# A Minibinder Against a Colwellia GGDEF Domain

## The target and its site

The target is a GGDEF domain-containing protein from an unclassified *Colwellia*; domains of this family typically make the bacterial messenger cyclic di-GMP. The binder is a minibinder of 66 residues, built from short helices. No binding was measured for this account: every structure and every outcome in it is a computed prediction.

Target sequence: MNKTNNEISELKSKLSKAKQDAISDSLTGFLNRRGYEQKLTDIDIRETHSSLMIDIDHFKRINDNFGHLIGDKVIQKVALSIKNHISDIDIAVRYGGEEFMVIIVNKPINEAKNIAEQIRLTINNLKLKQKNSDNFLPQISVSIGIAETKHDKHWQDLIQRADKALYEAQLSGRNLTKTTV

Starting binder sequence: MREETARLLRELGEEHNVKPAELLEQAVREGYSPEEILKYLEKIPGIPSSFRRRARYALEDEAERQ

The site on the target is mostly helical and strongly charged. One helix offers Q160, D163, K164, L166, Y167, Q170 and L171, with R174 just beyond it. Nearby lie K60 and R61, the loop residues R33, H58 and Y95, and the acidic E99. The site therefore mixes a greasy, aromatic patch with charges of both signs.

The starting binder met it with two helices. From helix 1, L8 packed on target Y167 and L171, while E15 sat near the like-charged E98. Helix 4 did most of the work through R53, R54, Y57, A58 and D61.

## Helix 1 and the end of helix 4: positions 8, 61 and 54

The first candidate carried L8I, at the helix 1 position packed on target Y167 and L171. For L8I, predicted binding to the target was higher, and it became the working design. I8 was modelled against L171, with Y167 no longer a clear partner. The listed contacts do not explain the gain.

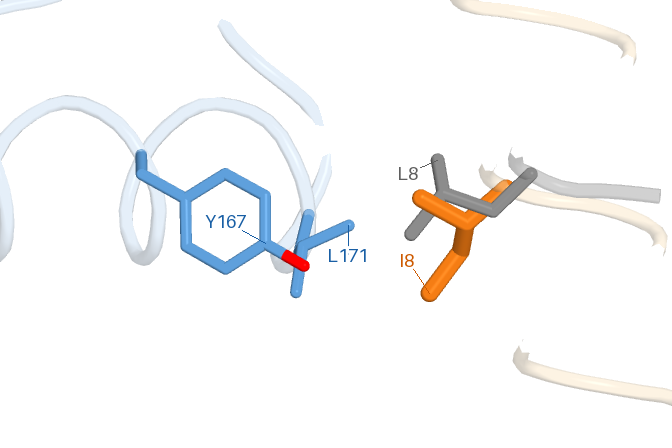
The L8I mutation in close-up, with the old side chain gray, the new one orange and target residues Y167 and L171 blue. Dashes in these pictures mark polar contacts in a single prediction; the discussion ignores those that don't recur across predictions.

The next candidate carried D61G. D61, on helix 4, formed a salt bridge with target K164, though it also sat near the like-charged E168. Carrying D61G, the binder was predicted to attach far less firmly, and the mutation was dropped. The model no longer settled on a dependable placement. Glycine has no charge to offer K164, which probably contributed.

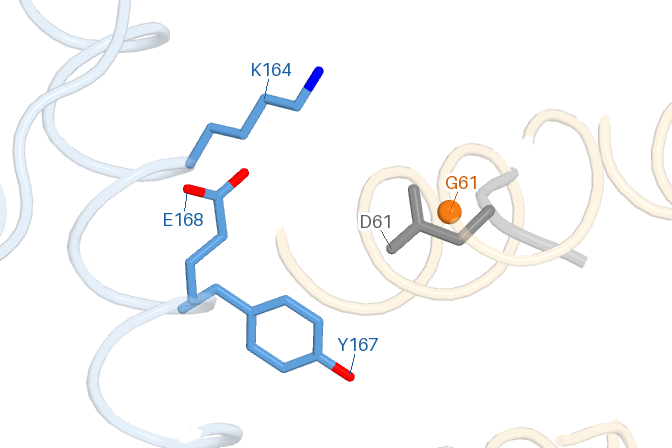
The D61G mutation beside target residues K164, Y167 and E168.

R54M came next. R54 made salt bridges with target E99 and D163, packed on Y167 and hydrogen-bonded to Q170. The effect of R54M on predicted binding was negative, so R54 stayed. M54 still packed on Y167 and Q170, but the binder shifted. P48 and S49 picked up contacts with K60, D55 and E98, while I8 lost L171, R53 lost its packing on D163 and D61 lost K164. An uncharged side chain cannot replace the arginine's salt bridges, a likely part of the cost.

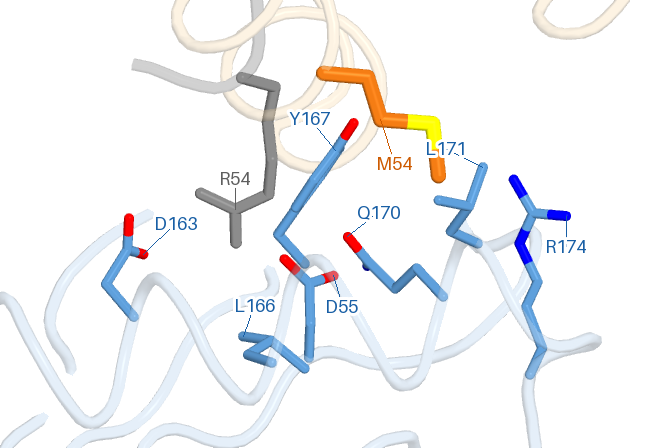
The R54M mutation, with target residues D55, D163, L166, Y167, Q170, L171 and R174.

## The middle of helix 4: positions 50 to 61

One candidate combined S50K, Y57Q and A58W. S50 only grazed target E99. Y57 hydrogen-bonded to D163 and packed on D163, K164 and Y167, and A58 gave a backbone hydrogen bond to Y167. The grip of this triple variant was predicted to loosen severely, and the working design stood. No reliable pose emerged, and the three changes cannot be told apart here. Losing the tyrosine ring and placing a bulky tryptophan at 58 are both plausible causes.

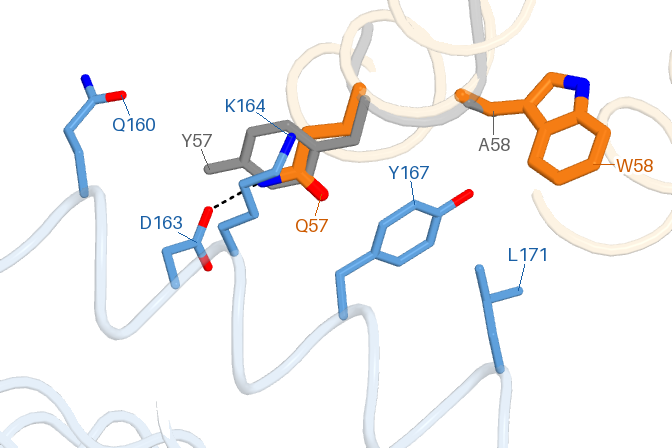
The Y57Q and A58W mutations, with target residues Q160, D163, K164, Y167 and L171.

Y57K then tested position 57 alone, replacing the tyrosine that bonded to D163 and packed on D163, K164 and Y167. For Y57K, predicted binding was far lower, and Y57 was retained. Again the model found no trustworthy pose. Lysine lacks an aromatic ring and brings a positive charge near K164, which may explain the loss.

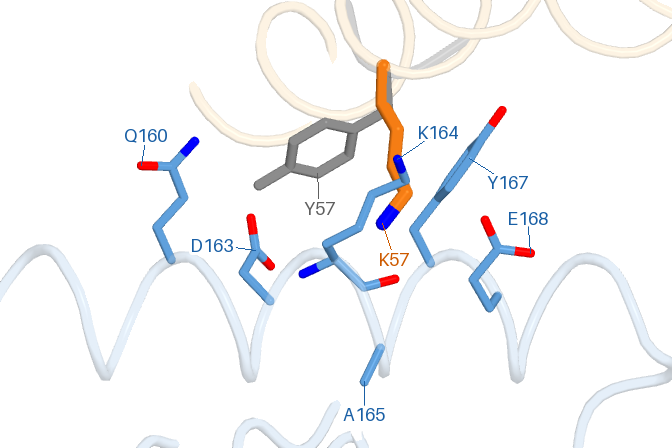
The Y57K variant laid onto the earlier design's pose, with target residues Q160, D163, K164, A165, Y167 and E168.

D61Q returned to the aspartate paired with target K164. Carrying D61Q, the binder was expected to attach far less firmly, so D61 remained. The pose was once more uncertain. Glutamine is polar but uncharged, so, like glycine, it cannot form the salt bridge, which is the likeliest reason.

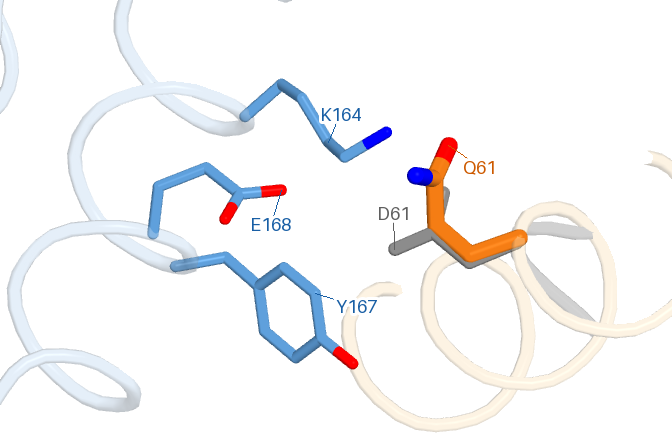
The D61Q variant laid onto the earlier design's pose, with target residues K164, Y167 and E168.

R54H revisited the arginine that bridged E99 and D163, packed on Y167 and bonded to Q170. The effect of R54H on predicted binding was positive, and it entered the working design. H54 hydrogen-bonded to D163 and Q170 and packed on L166 and Y167. Histidine's ring is both polar and aromatic, which probably suits this mixed patch.

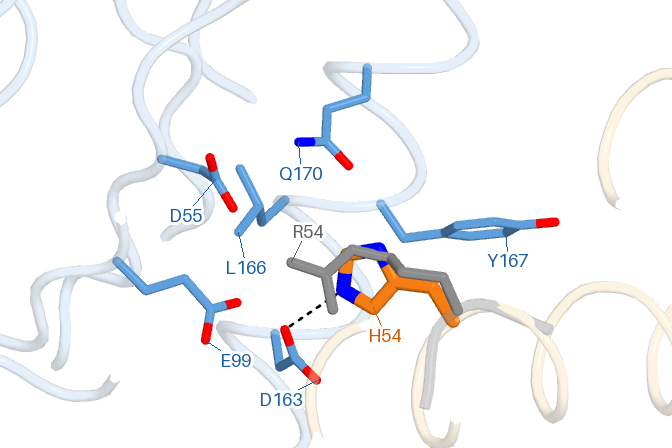
The R54H mutation, with target residues D55, E99, D163, L166, Y167 and Q170.

## The loop after helix 1, and position 54 again

N17G changed a loop residue that packed on target K60. The grip of the N17G variant was predicted to tighten, and the mutation was kept. G17 hardly met K60, but E15 now packed on H58 and hydrogen-bonded to its backbone, while S50 packed on E99. Glycine's small size may have let the neighboring parts settle closer.

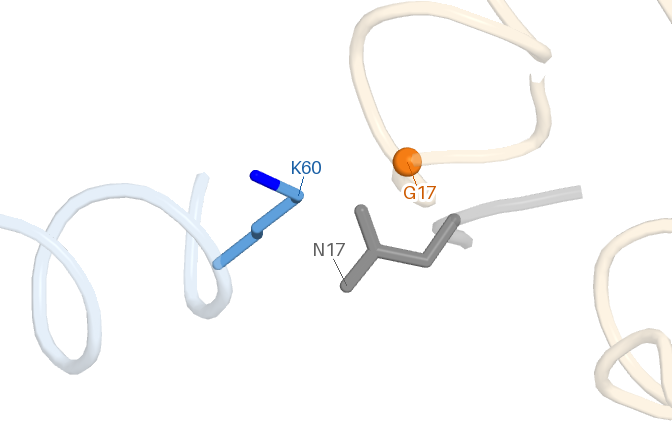
The N17G mutation beside target residue K60.

H54L replaced the histidine that bonded to D163 and Q170 and packed on L166 and Y167. For H54L, predicted binding was far lower, so H54 stayed. No convincing pose was found. Leucine can pack but cannot hydrogen-bond through its side chain, which fits the loss, as it does for methionine here.

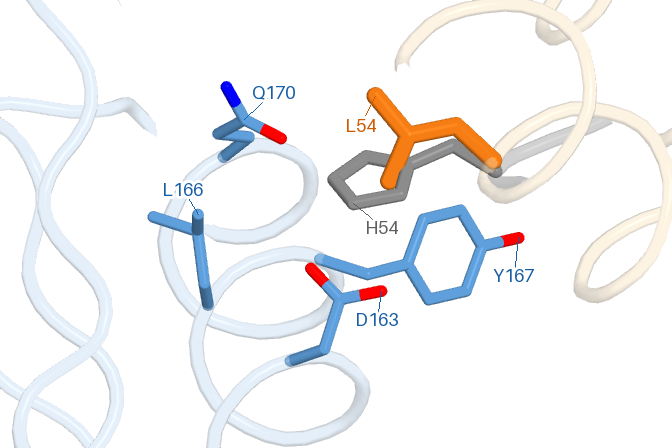
The H54L mutation, with target residues D163, L166, Y167 and Q170.

## The rim: positions 11, 20, 49, 1 and 16

A further candidate joined E11D, P20E and S49D. E11 and P20 had no lasting target contact, and S49 merely brushed R33. Carrying all three, the binder was expected to attach more firmly, and they were adopted together. D49 formed a salt bridge with R33, while D11 and E20 still touched nothing steadily. Opposite charges meeting at R33 offer a likely reason, but the three effects were not separated.

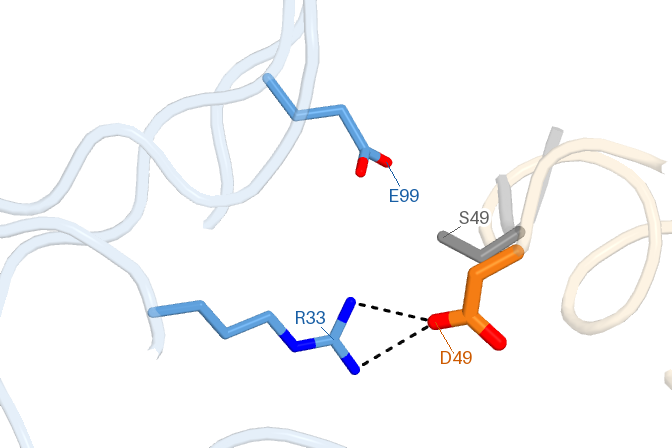
The S49D mutation beside target residues R33 and E99.

M1S and H16S came as a pair. M1 had no steady contact, and H16 lay at the fringe near K60 and E98. The effect of the pair on predicted binding was positive, and both were carried forward. S1 and S16 added little contact themselves, but D11 now formed a salt bridge with R174, and E15 one with R61. Those new charge pairs may account for the gain, though which serine mattered is unknown.

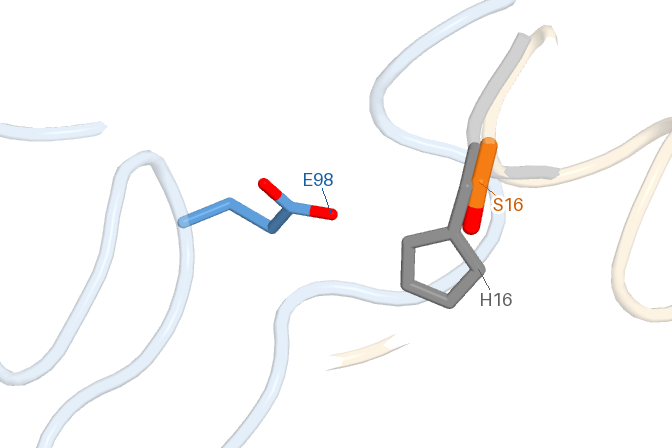
The H16S mutation beside target residue E98.

## The aromatic patch: positions 57 and 8

Y57W swapped one aromatic residue for another, at the position that bonded to D163 and packed on D163, K164 and Y167. The grip of the Y57W variant was predicted to loosen greatly, and Y57 was kept. W57 packed on Q160, K164 and Y167 but lost D163 altogether, and I8 lost Y167. Tryptophan's greater bulk is a possible cause.

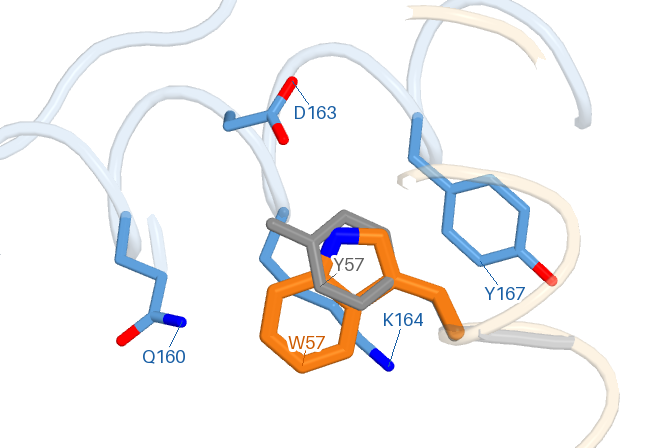
The Y57W mutation, with target residues Q160, D163, K164 and Y167.

I8Y altered the isoleucine packed on Y167 and L171. For I8Y, predicted binding was far lower, and I8 stayed. Y8 packed on the same two residues, yet A58 gave up its backbone hydrogen bond to Y167, D11 lost R174, and E15 no longer packed on R174. A58 packing on Y167 and a D61 hydrogen bond to Y167 did not make up for this. The larger side chain may have pushed its neighbors out of place.

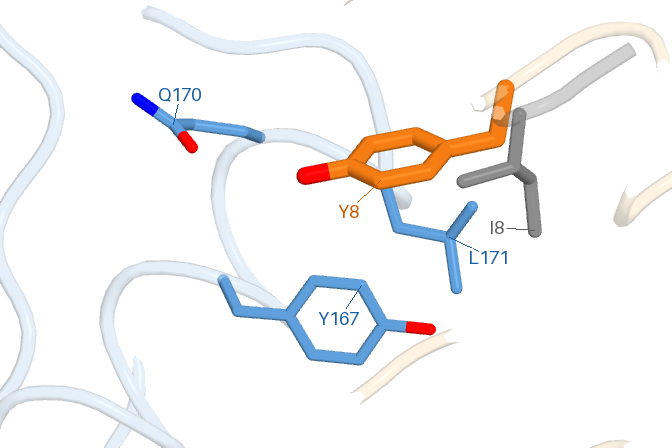
The I8Y mutation, with target residues Y167, Q170 and L171.

## The charged edge of helix 1: positions 15, 16 and 11

E15K reversed the charge of a residue that bonded to H58, packed on H58 and R174, and formed a salt bridge with R61. Carrying E15K, the binder was predicted to attach less firmly, so E15 remained. K15 found salt bridges with D55 and E98, but D11 lost its pairing with R174. A positive charge near R61 and R174 is probably unwelcome.

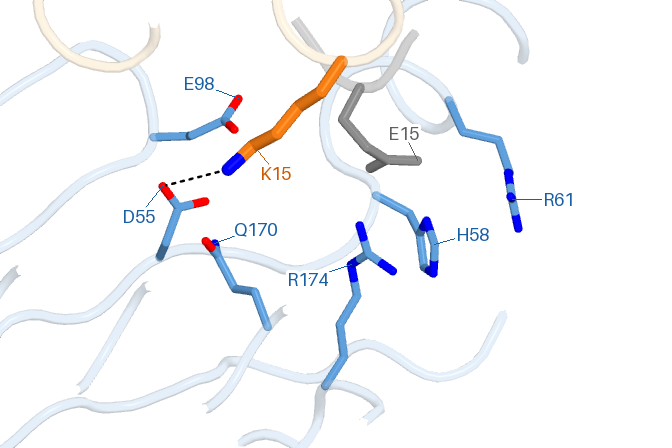
The E15K mutation, with target residues D55, H58, R61, E98, Q170 and R174.

S16P changed a serine that only skimmed K60. The effect of S16P on predicted binding was strongly negative, and S16 was retained. P16 touched K60 just as lightly, but D11 lost R174, and E15 lost both its salt bridge with R61 and its packing on R174. Proline fits poorly within most helices, so a disturbed helix 1 is a reasonable suspicion.

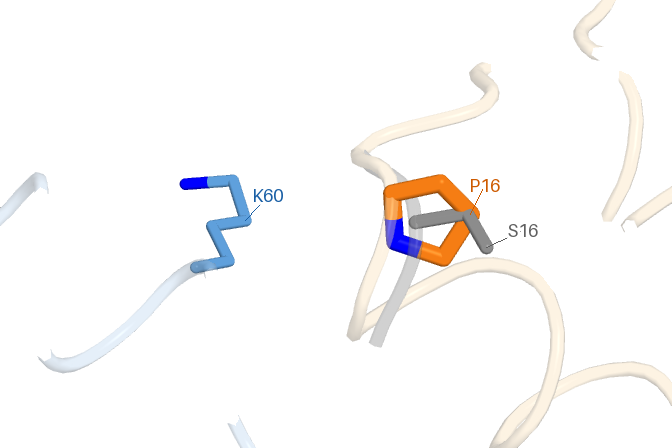
The S16P mutation beside target residue K60.

D11P removed the aspartate paired with R174. The grip of the D11P variant was predicted to loosen, and D11 stayed. P11 had no steady contact with the target. The lost charge pair is a likely reason.

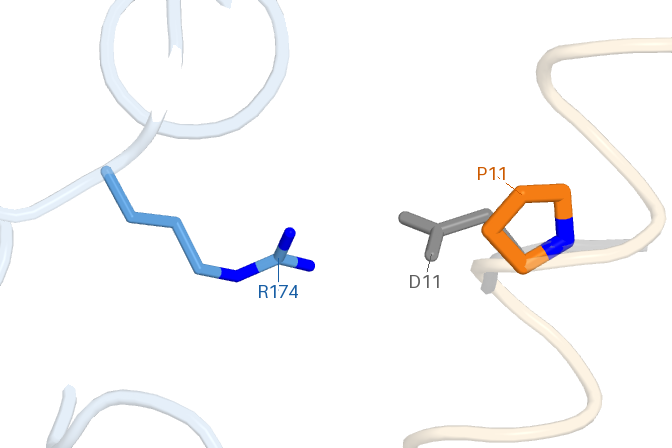
The D11P mutation beside target residue R174.

## The resulting interface

The best design overall was the one reached with M1S and H16S. It also carries L8I, E11D, N17G, P20E, S49D and R54H, and its predicted binding is far stronger than the starting binder's.

Final binder sequence: SREETARILRDLGEESGVKEAELLEQAVREGYSPEEILKYLEKIPGIPDSFRRHARYALEDEAERQ

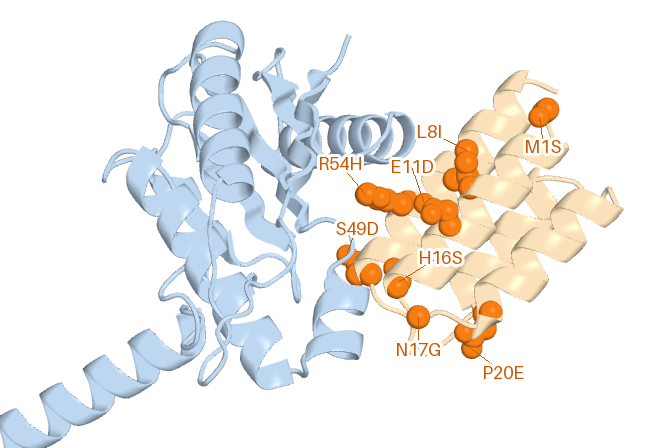
The whole final complex, with the target pale blue, the binder pale orange and side chains that differ from the start shown as orange spheres.

## What this target wants from a binder

The predictions favor a helix 4 that reads the target's Y167 helix closely. Position 57 wants tyrosine, which both packs and bonds to D163; lysine and tryptophan each cost a great deal. Position 61 wants aspartate opposite K164, since neither uncharged replacement was tolerated. Position 54 favors histidine over arginine, and purely greasy side chains fared poorly. R53, never varied, bridges E99 and D163 and is best left alone. A58 is probably best kept small, though tryptophan was tried there only alongside other changes.

On helix 1, position 8 favors isoleucine over leucine, and tyrosine was much worse. Acids suit the edge facing R61 and R174: glutamate at 15 and aspartate at 11. Aspartate at 49 probably helps by meeting R33, though it was never tested alone. Glycine is favored at 17.

The predictions advise against proline at 11 or 16, a positive charge at 15, and extra bulk at 8 or 57. They also suggest that residues with little contact of their own, such as 16 and 17, can matter through the neighbors they position.